Side-chain replacements in a minibinder against an NlpC/P60 protein

The target is an NlpC/P60 domain-containing protein, or possibly one domain of it.

Target sequence: MTRDDIVTEARRYVALQTPWRHRGRTERGLDCIGLAVMIFEKFNLEYMDQDGYARTPDGEKFVDVIRQHMTLADPTALKPGMLLLFNDDARPCHVGILARQHGRLTLIHATADKKRTVEEPYDRRYAARFRMAFDFPGVED

Starting binder, 66 residues: NPMTEADKAENAEQNVVPDKLAAVRQKKEDAGPGASPELVAEFNRLAAAFKEVLRQREERRERRRQ

In silico complex, binder last:
Amino acid sequence: MTRDDIVTEARRYVALQTPWRHRGRTERGLDCIGLAVMIFEKFNLEYMDQDGYARTPDGEKFVDVIRQHMTLADPTALKPGMLLLFNDDARPCHVGILARQHGRLTLIHATADKKRTVEEPYDRRYAARFRMAFDFPGVED
Amino acid sequence: NPMTEADKAENAEQNVVPDKLAAVRQKKEDAGPGASPELVAEFNRLAAAFKEVLRQREERRERRRQ
């Protein structure tokens, strides 16, 4: 499984315009972590989804679950196919898949704000909220 | 516990670092192999500063959890 394989799968949900849904785990609805879960399923990685796991204001439980199933990556060497975690003191945890389009970094994510799965420029609003980056298990450059 | 006003001011000042790092990263990528030593040094300085910002933010989170 390559970084491009991850990005291609994430972009499939953008092309489908998969709606944002709380606890969504299908092509018909995803939440932010649901996109990562679908990638785990696509590539037969060990499942990270937990009963009762939901959109949560407790950022530390969210971080703990991700760390159990993914490898912490260097936050200064961002690469396509990483899962980026965002959590500032004022906002709940959020995740997205890093990609690149036309030489610029982008974020692929299911977001309640847009009510669907989108690819957006990775700009200052996300860079300012950045907390951690993770690699999917067994990813190859 | 919610952030104090001092915490909010510190966080706002720290937001300058990731903004500058993103801009310098883009310039370095656009220049490719032709990136000047000065541009590379600025990127490395900002990357180190960003790691320190991340460390300080985690420390602040830990203090509020106590």

The site spans target loops, strands and helices, with nonpolar groups (Pro75, Ala127, Phe130) among acids (Glu60, Asp74, Asp89) and arginines (Arg100, Arg104, Arg124, Arg131). The binder meets it with two helices. All structures and binding outcomes here are computed, not measured. Each variant makes its replacements in the running best binder and is compared with it.

1. The variant p.Asp19Gly with p.Phe43Glu is predicted to bind far worse and is dropped. Asp19, in helix 1, formed a salt bridge with target Arg124, while Phe43, in helix 2, grazed target Thr76. No reliable pose emerges. Glycine's poor helix propensity or glutamate's charge in place of a ring could be responsible.

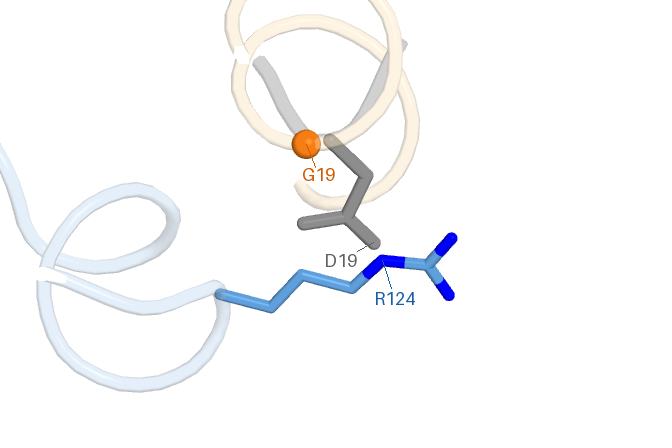
The p.Asp19Gly replacement beside target Arg124, with the old side chain gray, the new one orange and target residues blue. Dashes in these pictures mark polar contacts in a single prediction; some don't hold up in repeat predictions, and the text doesn't count them.

2. With p.Leu21Phe and p.Lys51Arg, predicted affinity increases greatly, giving a new running best. In helix 1, Phe21 packs against target Thr76, where leucine made no lasting contact. In helix 2, Arg51 keeps lysine's salt bridge to target Asp74 and its packing on Thr76, and adds a hydrogen bond to Thr76. The larger ring and the guanidinium may both help grip this loop.

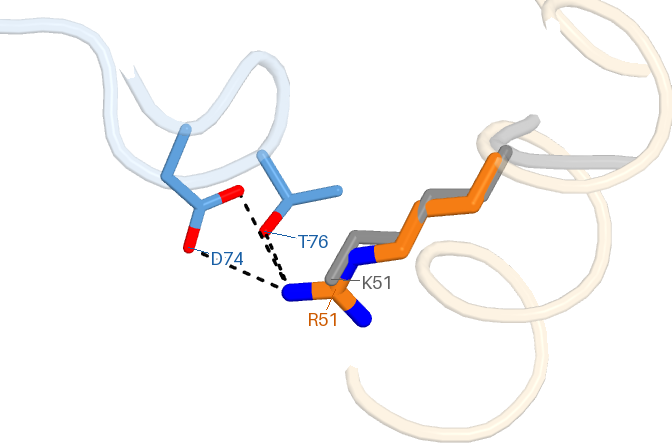
The p.Lys51Arg replacement with target Asp74 and Thr76.

3. Pairing p.Phe21Tyr with p.Arg65Lys comes out behind in the prediction and is not kept. Tyr21 still packs on target Thr76 and gains a hydrogen bond to its backbone. Lys65, ending helix 2, preserves the salt bridge to target Glu60. These contacts do not explain the decline.

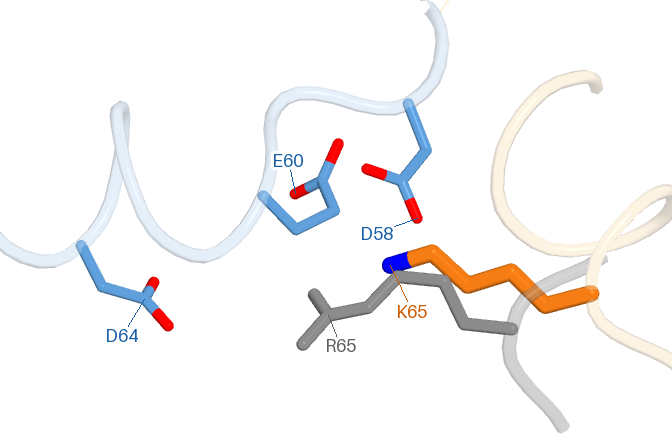
The p.Arg65Lys replacement with target Asp58, Glu60 and Asp64.

4. Together, p.Arg25Met and p.Glu58Asn are computed to be strongly unfavorable and are discarded. Arg25, in helix 1, lay against target Leu105, and Glu58, in helix 2, formed a salt bridge with target Arg131. Neutral asparagine cannot supply that charge pairing, a possible cause, but the modelled pose is too uncertain to tell.

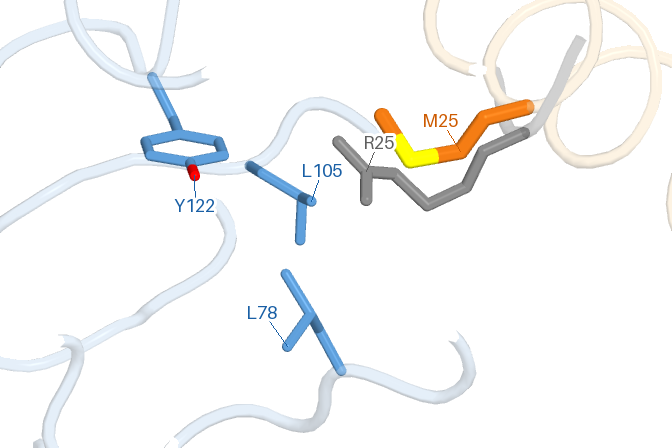
The p.Arg25Met replacement, laid onto the earlier design's pose, with target Leu78, Leu105 and Tyr122.

5. For p.Asp19Asn with p.Phe43Leu, predicted affinity is essentially unchanged, and the running best stays. Asn19 packs on target Arg124 without the salt bridge, and Leu43 loses the faint touch on target Thr76. Binder Asn15 gains packing on target Ala128. The charge at position 19 therefore looks dispensable here.

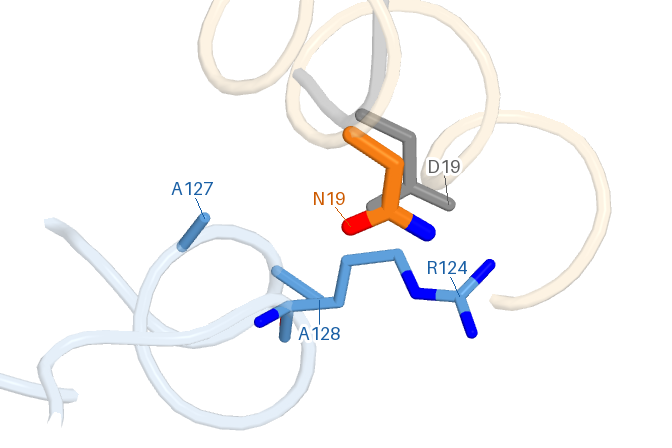
The p.Asp19Asn replacement with target Arg124, Ala127 and Ala128.

6. The helix 1 pair p.Ala9Lys and p.Ala22Met is predicted to bind better and is carried forward. Position 9 makes no steady target contact before or after. Ala22 only brushed target Ala127, whereas Met22 packs against it and target Tyr122. Methionine's flexible nonpolar reach is a plausible explanation, though Lys9 could contribute indirectly.

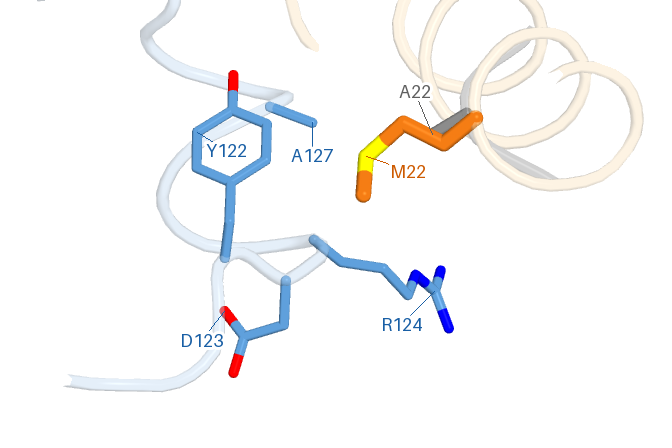
The p.Ala22Met replacement with target Tyr122, Asp123, Arg124 and Ala127.

7. Combining p.Asn1Phe and p.Phe21Gln is predicted to destabilize the complex greatly, so neither is kept. Asn1, in the terminal loop, had no stable contact, while Phe21 rested on target Thr76. The variant cannot be placed with confidence. Trading that ring for a polar amide is the likelier cause.

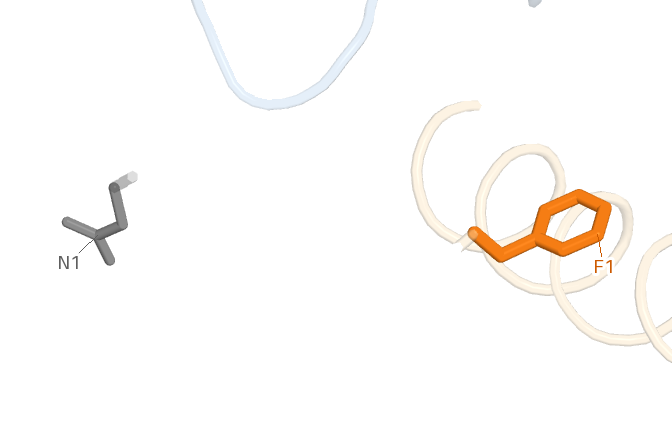
The p.Asn1Phe replacement, laid onto the earlier design's pose, with no target residue near enough to draw.

8. In helix 2, p.Phe50Trp with p.Arg57Ile falls far behind in the prediction and is dropped. Phe50 packed on target Pro75 and Phe130, and Arg57 hydrogen-bonded to the backbone of target Ala128. No trustworthy pose results. Tryptophan may fit this patch poorly, and isoleucine's side chain cannot donate a hydrogen bond.

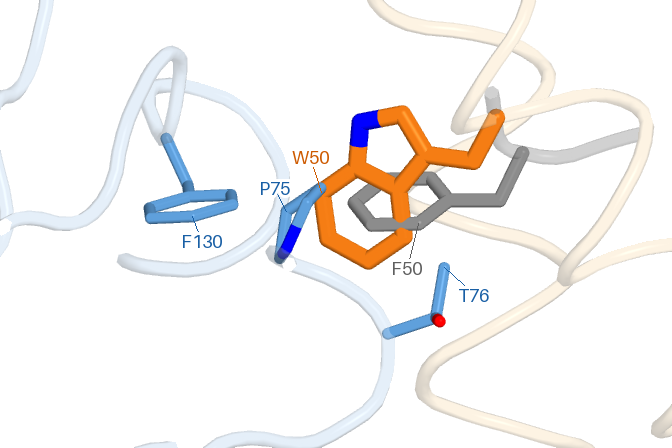
The p.Phe50Trp replacement with target Pro75, Thr76 and Phe130.

9. Predicted affinity decreases with p.Phe50Met and p.Arg61Trp, and the running best stands. Met50 leaves target Pro75 and Phe130 and only skims Thr76. Further along helix 2, Trp61 packs on target Asn87, whereas arginine lay against the like-charged target Arg131. Binder Arg57 gains backbone hydrogen bonds, but binder Arg25 loses target Leu105. The lost aromatic packing may outweigh the gains.

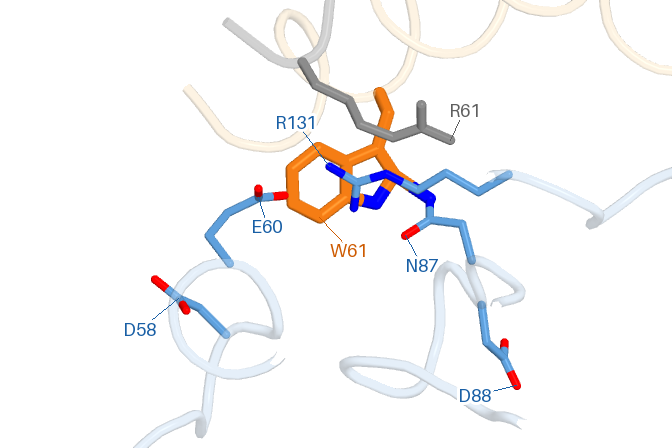
The p.Arg61Trp replacement with target Asp58, Glu60, Asn87, Asp88 and Arg131.

10. The variant p.Arg51Thr with p.Arg61Phe is computed to be highly unfavorable and is set aside. Short, neutral Thr51 loses the salt bridge to target Asp74 and the hydrogen bond to target Thr76, which it now hardly reaches. Phe61 packs on target Asn87 and Arg131. Removing a like-charge pairing there apparently cannot offset the weaker hold on the loop.

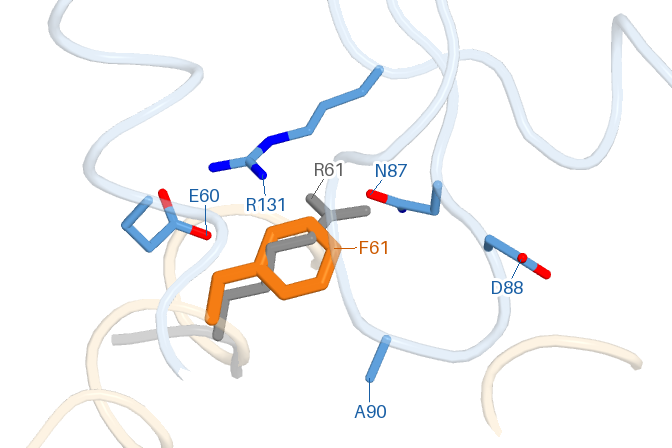
The p.Arg61Phe replacement with target Glu60, Asn87, Asp88, Ala90 and Arg131.

11. With p.Asp30Glu and p.Phe43Leu, the binder is predicted to bind much worse, and both are discarded. Glu30, in helix 1, retains aspartate's salt bridge to target Arg104, while Leu43 again loses its slight contact with target Thr76. Leu43 was tolerated in variant 5, so suspicion falls on the longer acid, although the contacts offer no explanation.

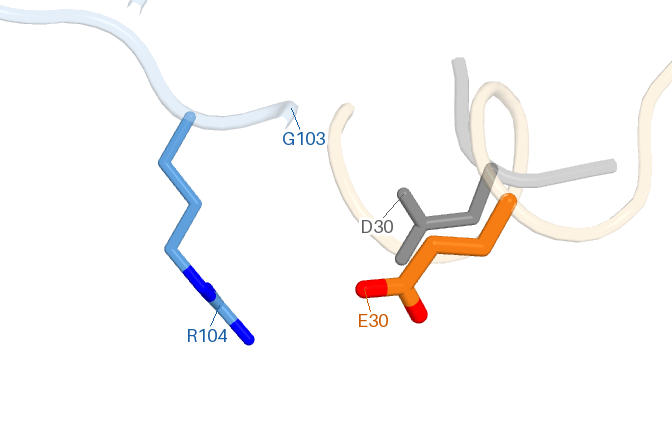
The p.Asp30Glu replacement with target Gly103 and Arg104.

12. Joining p.Asp30Glu to p.Phe50Val sharply decreases predicted affinity, leaving the running best in place. Asp30 paired with target Arg104, and Phe50 covered target Pro75 and Phe130; now the pose is unreliable. Valine is probably too small for that patch, but Glu30 is also suspect.

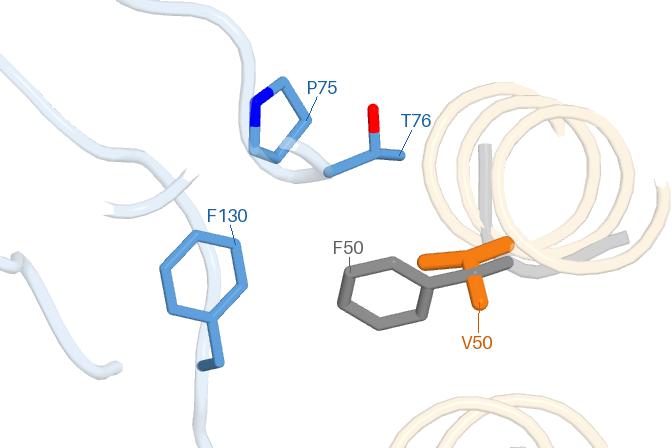
The p.Phe50Val replacement, laid onto the earlier design's pose, with target Pro75, Thr76 and Phe130.

13. The pair p.Pro18Val and p.Leu54Ile is predicted to stabilize the complex and becomes the running best. In helix 1, Val18 packs on target Ala127, which proline scarcely met. In helix 2, Ile54 keeps leucine's contacts with target Pro75 and Phe130. Binder Asn15 and Met22 gain packing on target Arg124, and Met22 leaves target Tyr122. Restoring a backbone NH by removing proline may help seat helix 1, though neither replacement is tested alone.

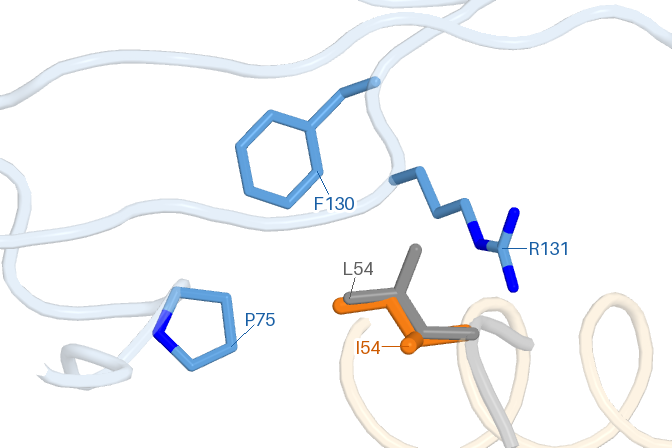
The p.Leu54Ile replacement with target Pro75, Phe130 and Arg131.

14. The prediction puts p.Glu29Asp with p.Glu58Tyr behind, so neither is carried forward. Asp29, in helix 1, maintains the salt bridge to target Arg100. Tyr58 loses both the packing and the salt bridge with target Arg131, and binder Arg64 loses its bridge to target Asp89. The missing acid may loosen this end of helix 2.

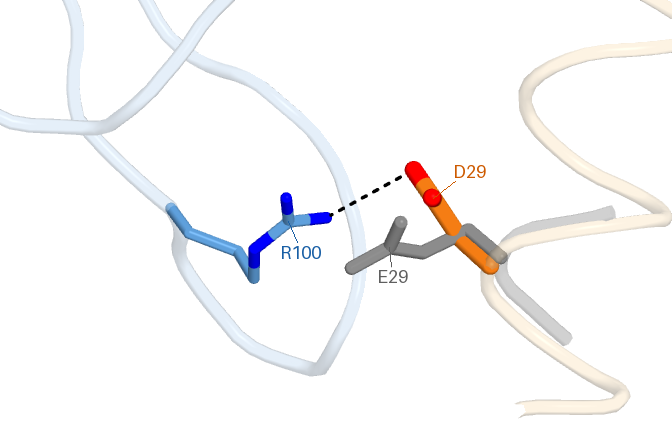
The p.Glu29Asp replacement with target Arg100.

15. Making p.Met22Leu and p.Glu58Lys is computed to be unfavorable, and the running best is retained. Leu22 keeps target Arg124 and Ala127 but loses methionine's contact with Asp123. Lys58 no longer engages target Arg131, whose charge it now shares. Binder Arg61, Arg64 and Arg65 lose polar links to target Asn87, Asp89 and Glu60, respectively, again suggesting a loosened helix end.

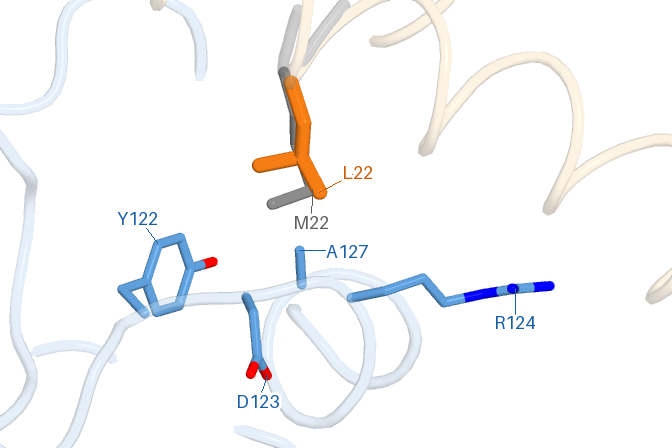
The p.Met22Leu replacement with target Tyr122, Asp123, Arg124 and Ala127.

16. The variant p.Gln26Asp with p.Arg61Asp is predicted to bind about equally well and is not adopted. In helix 1, Asp26 trades a hydrogen bond to the backbone of target Gly103 for a salt bridge with target Arg104. Asp61 still hydrogen-bonds to target Asn87, packs on Ala90 and turns the like-charge pairing with Arg131 into a salt bridge. However, binder Glu58 loses Arg131 and binder Ile54 loses target Pro75, so gains and losses may cancel.

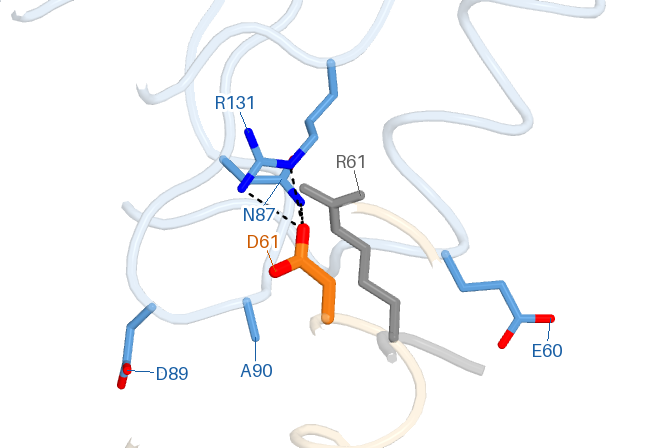
The p.Arg61Asp replacement with target Glu60, Asn87, Asp89, Ala90 and Arg131.

The overall best is variant 13, carrying p.Ala9Lys, p.Pro18Val, p.Leu21Phe, p.Ala22Met, p.Lys51Arg and p.Leu54Ile. It has a confidently modelled interface and is predicted to bind far better than the start.

Final binder: NPMTEADKKENAEQNVVVDKFMAVRQKKEDAGPGASPELVAEFNRLAAAFREVIRQREERRERRRQ

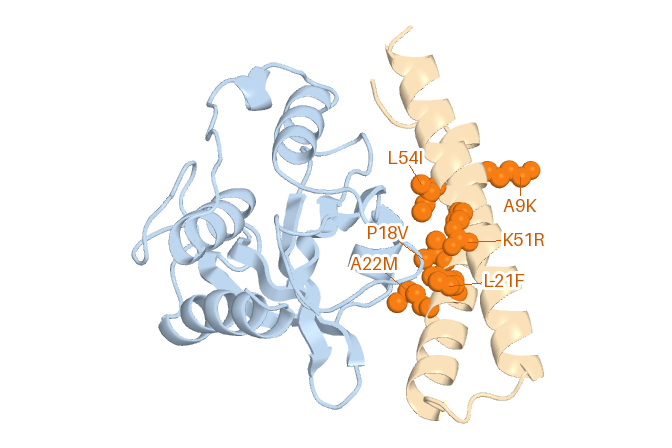
The whole final complex, with the target pale blue, the binder pale orange and side chains differing from the start as orange spheres.

Because replacements came in pairs, preferences at individual positions remain inferences. The predictions favor a nonpolar core, with binder Phe21 on target Thr76, Phe50 and Ile54 on target Pro75 and Phe130, and Val18 and Met22 on target Ala127. Around it they favor complementary charges: binder Arg51 reaching target Asp74 and Thr76, and an acid facing target Arg131, supplied by Glu58. Binder Glu29 and Asp30 meet target Arg100 and Arg104, while binder Arg64 and Arg65 meet target Asp89 and Glu60.

The predictions argue against replacing Phe21 or Phe50, shortening Arg51, removing the acid at 58, lengthening Asp30 or placing an aromatic at 61. They tolerate Asn19 with Leu43, and Asp26 with Asp61, without favoring either pair.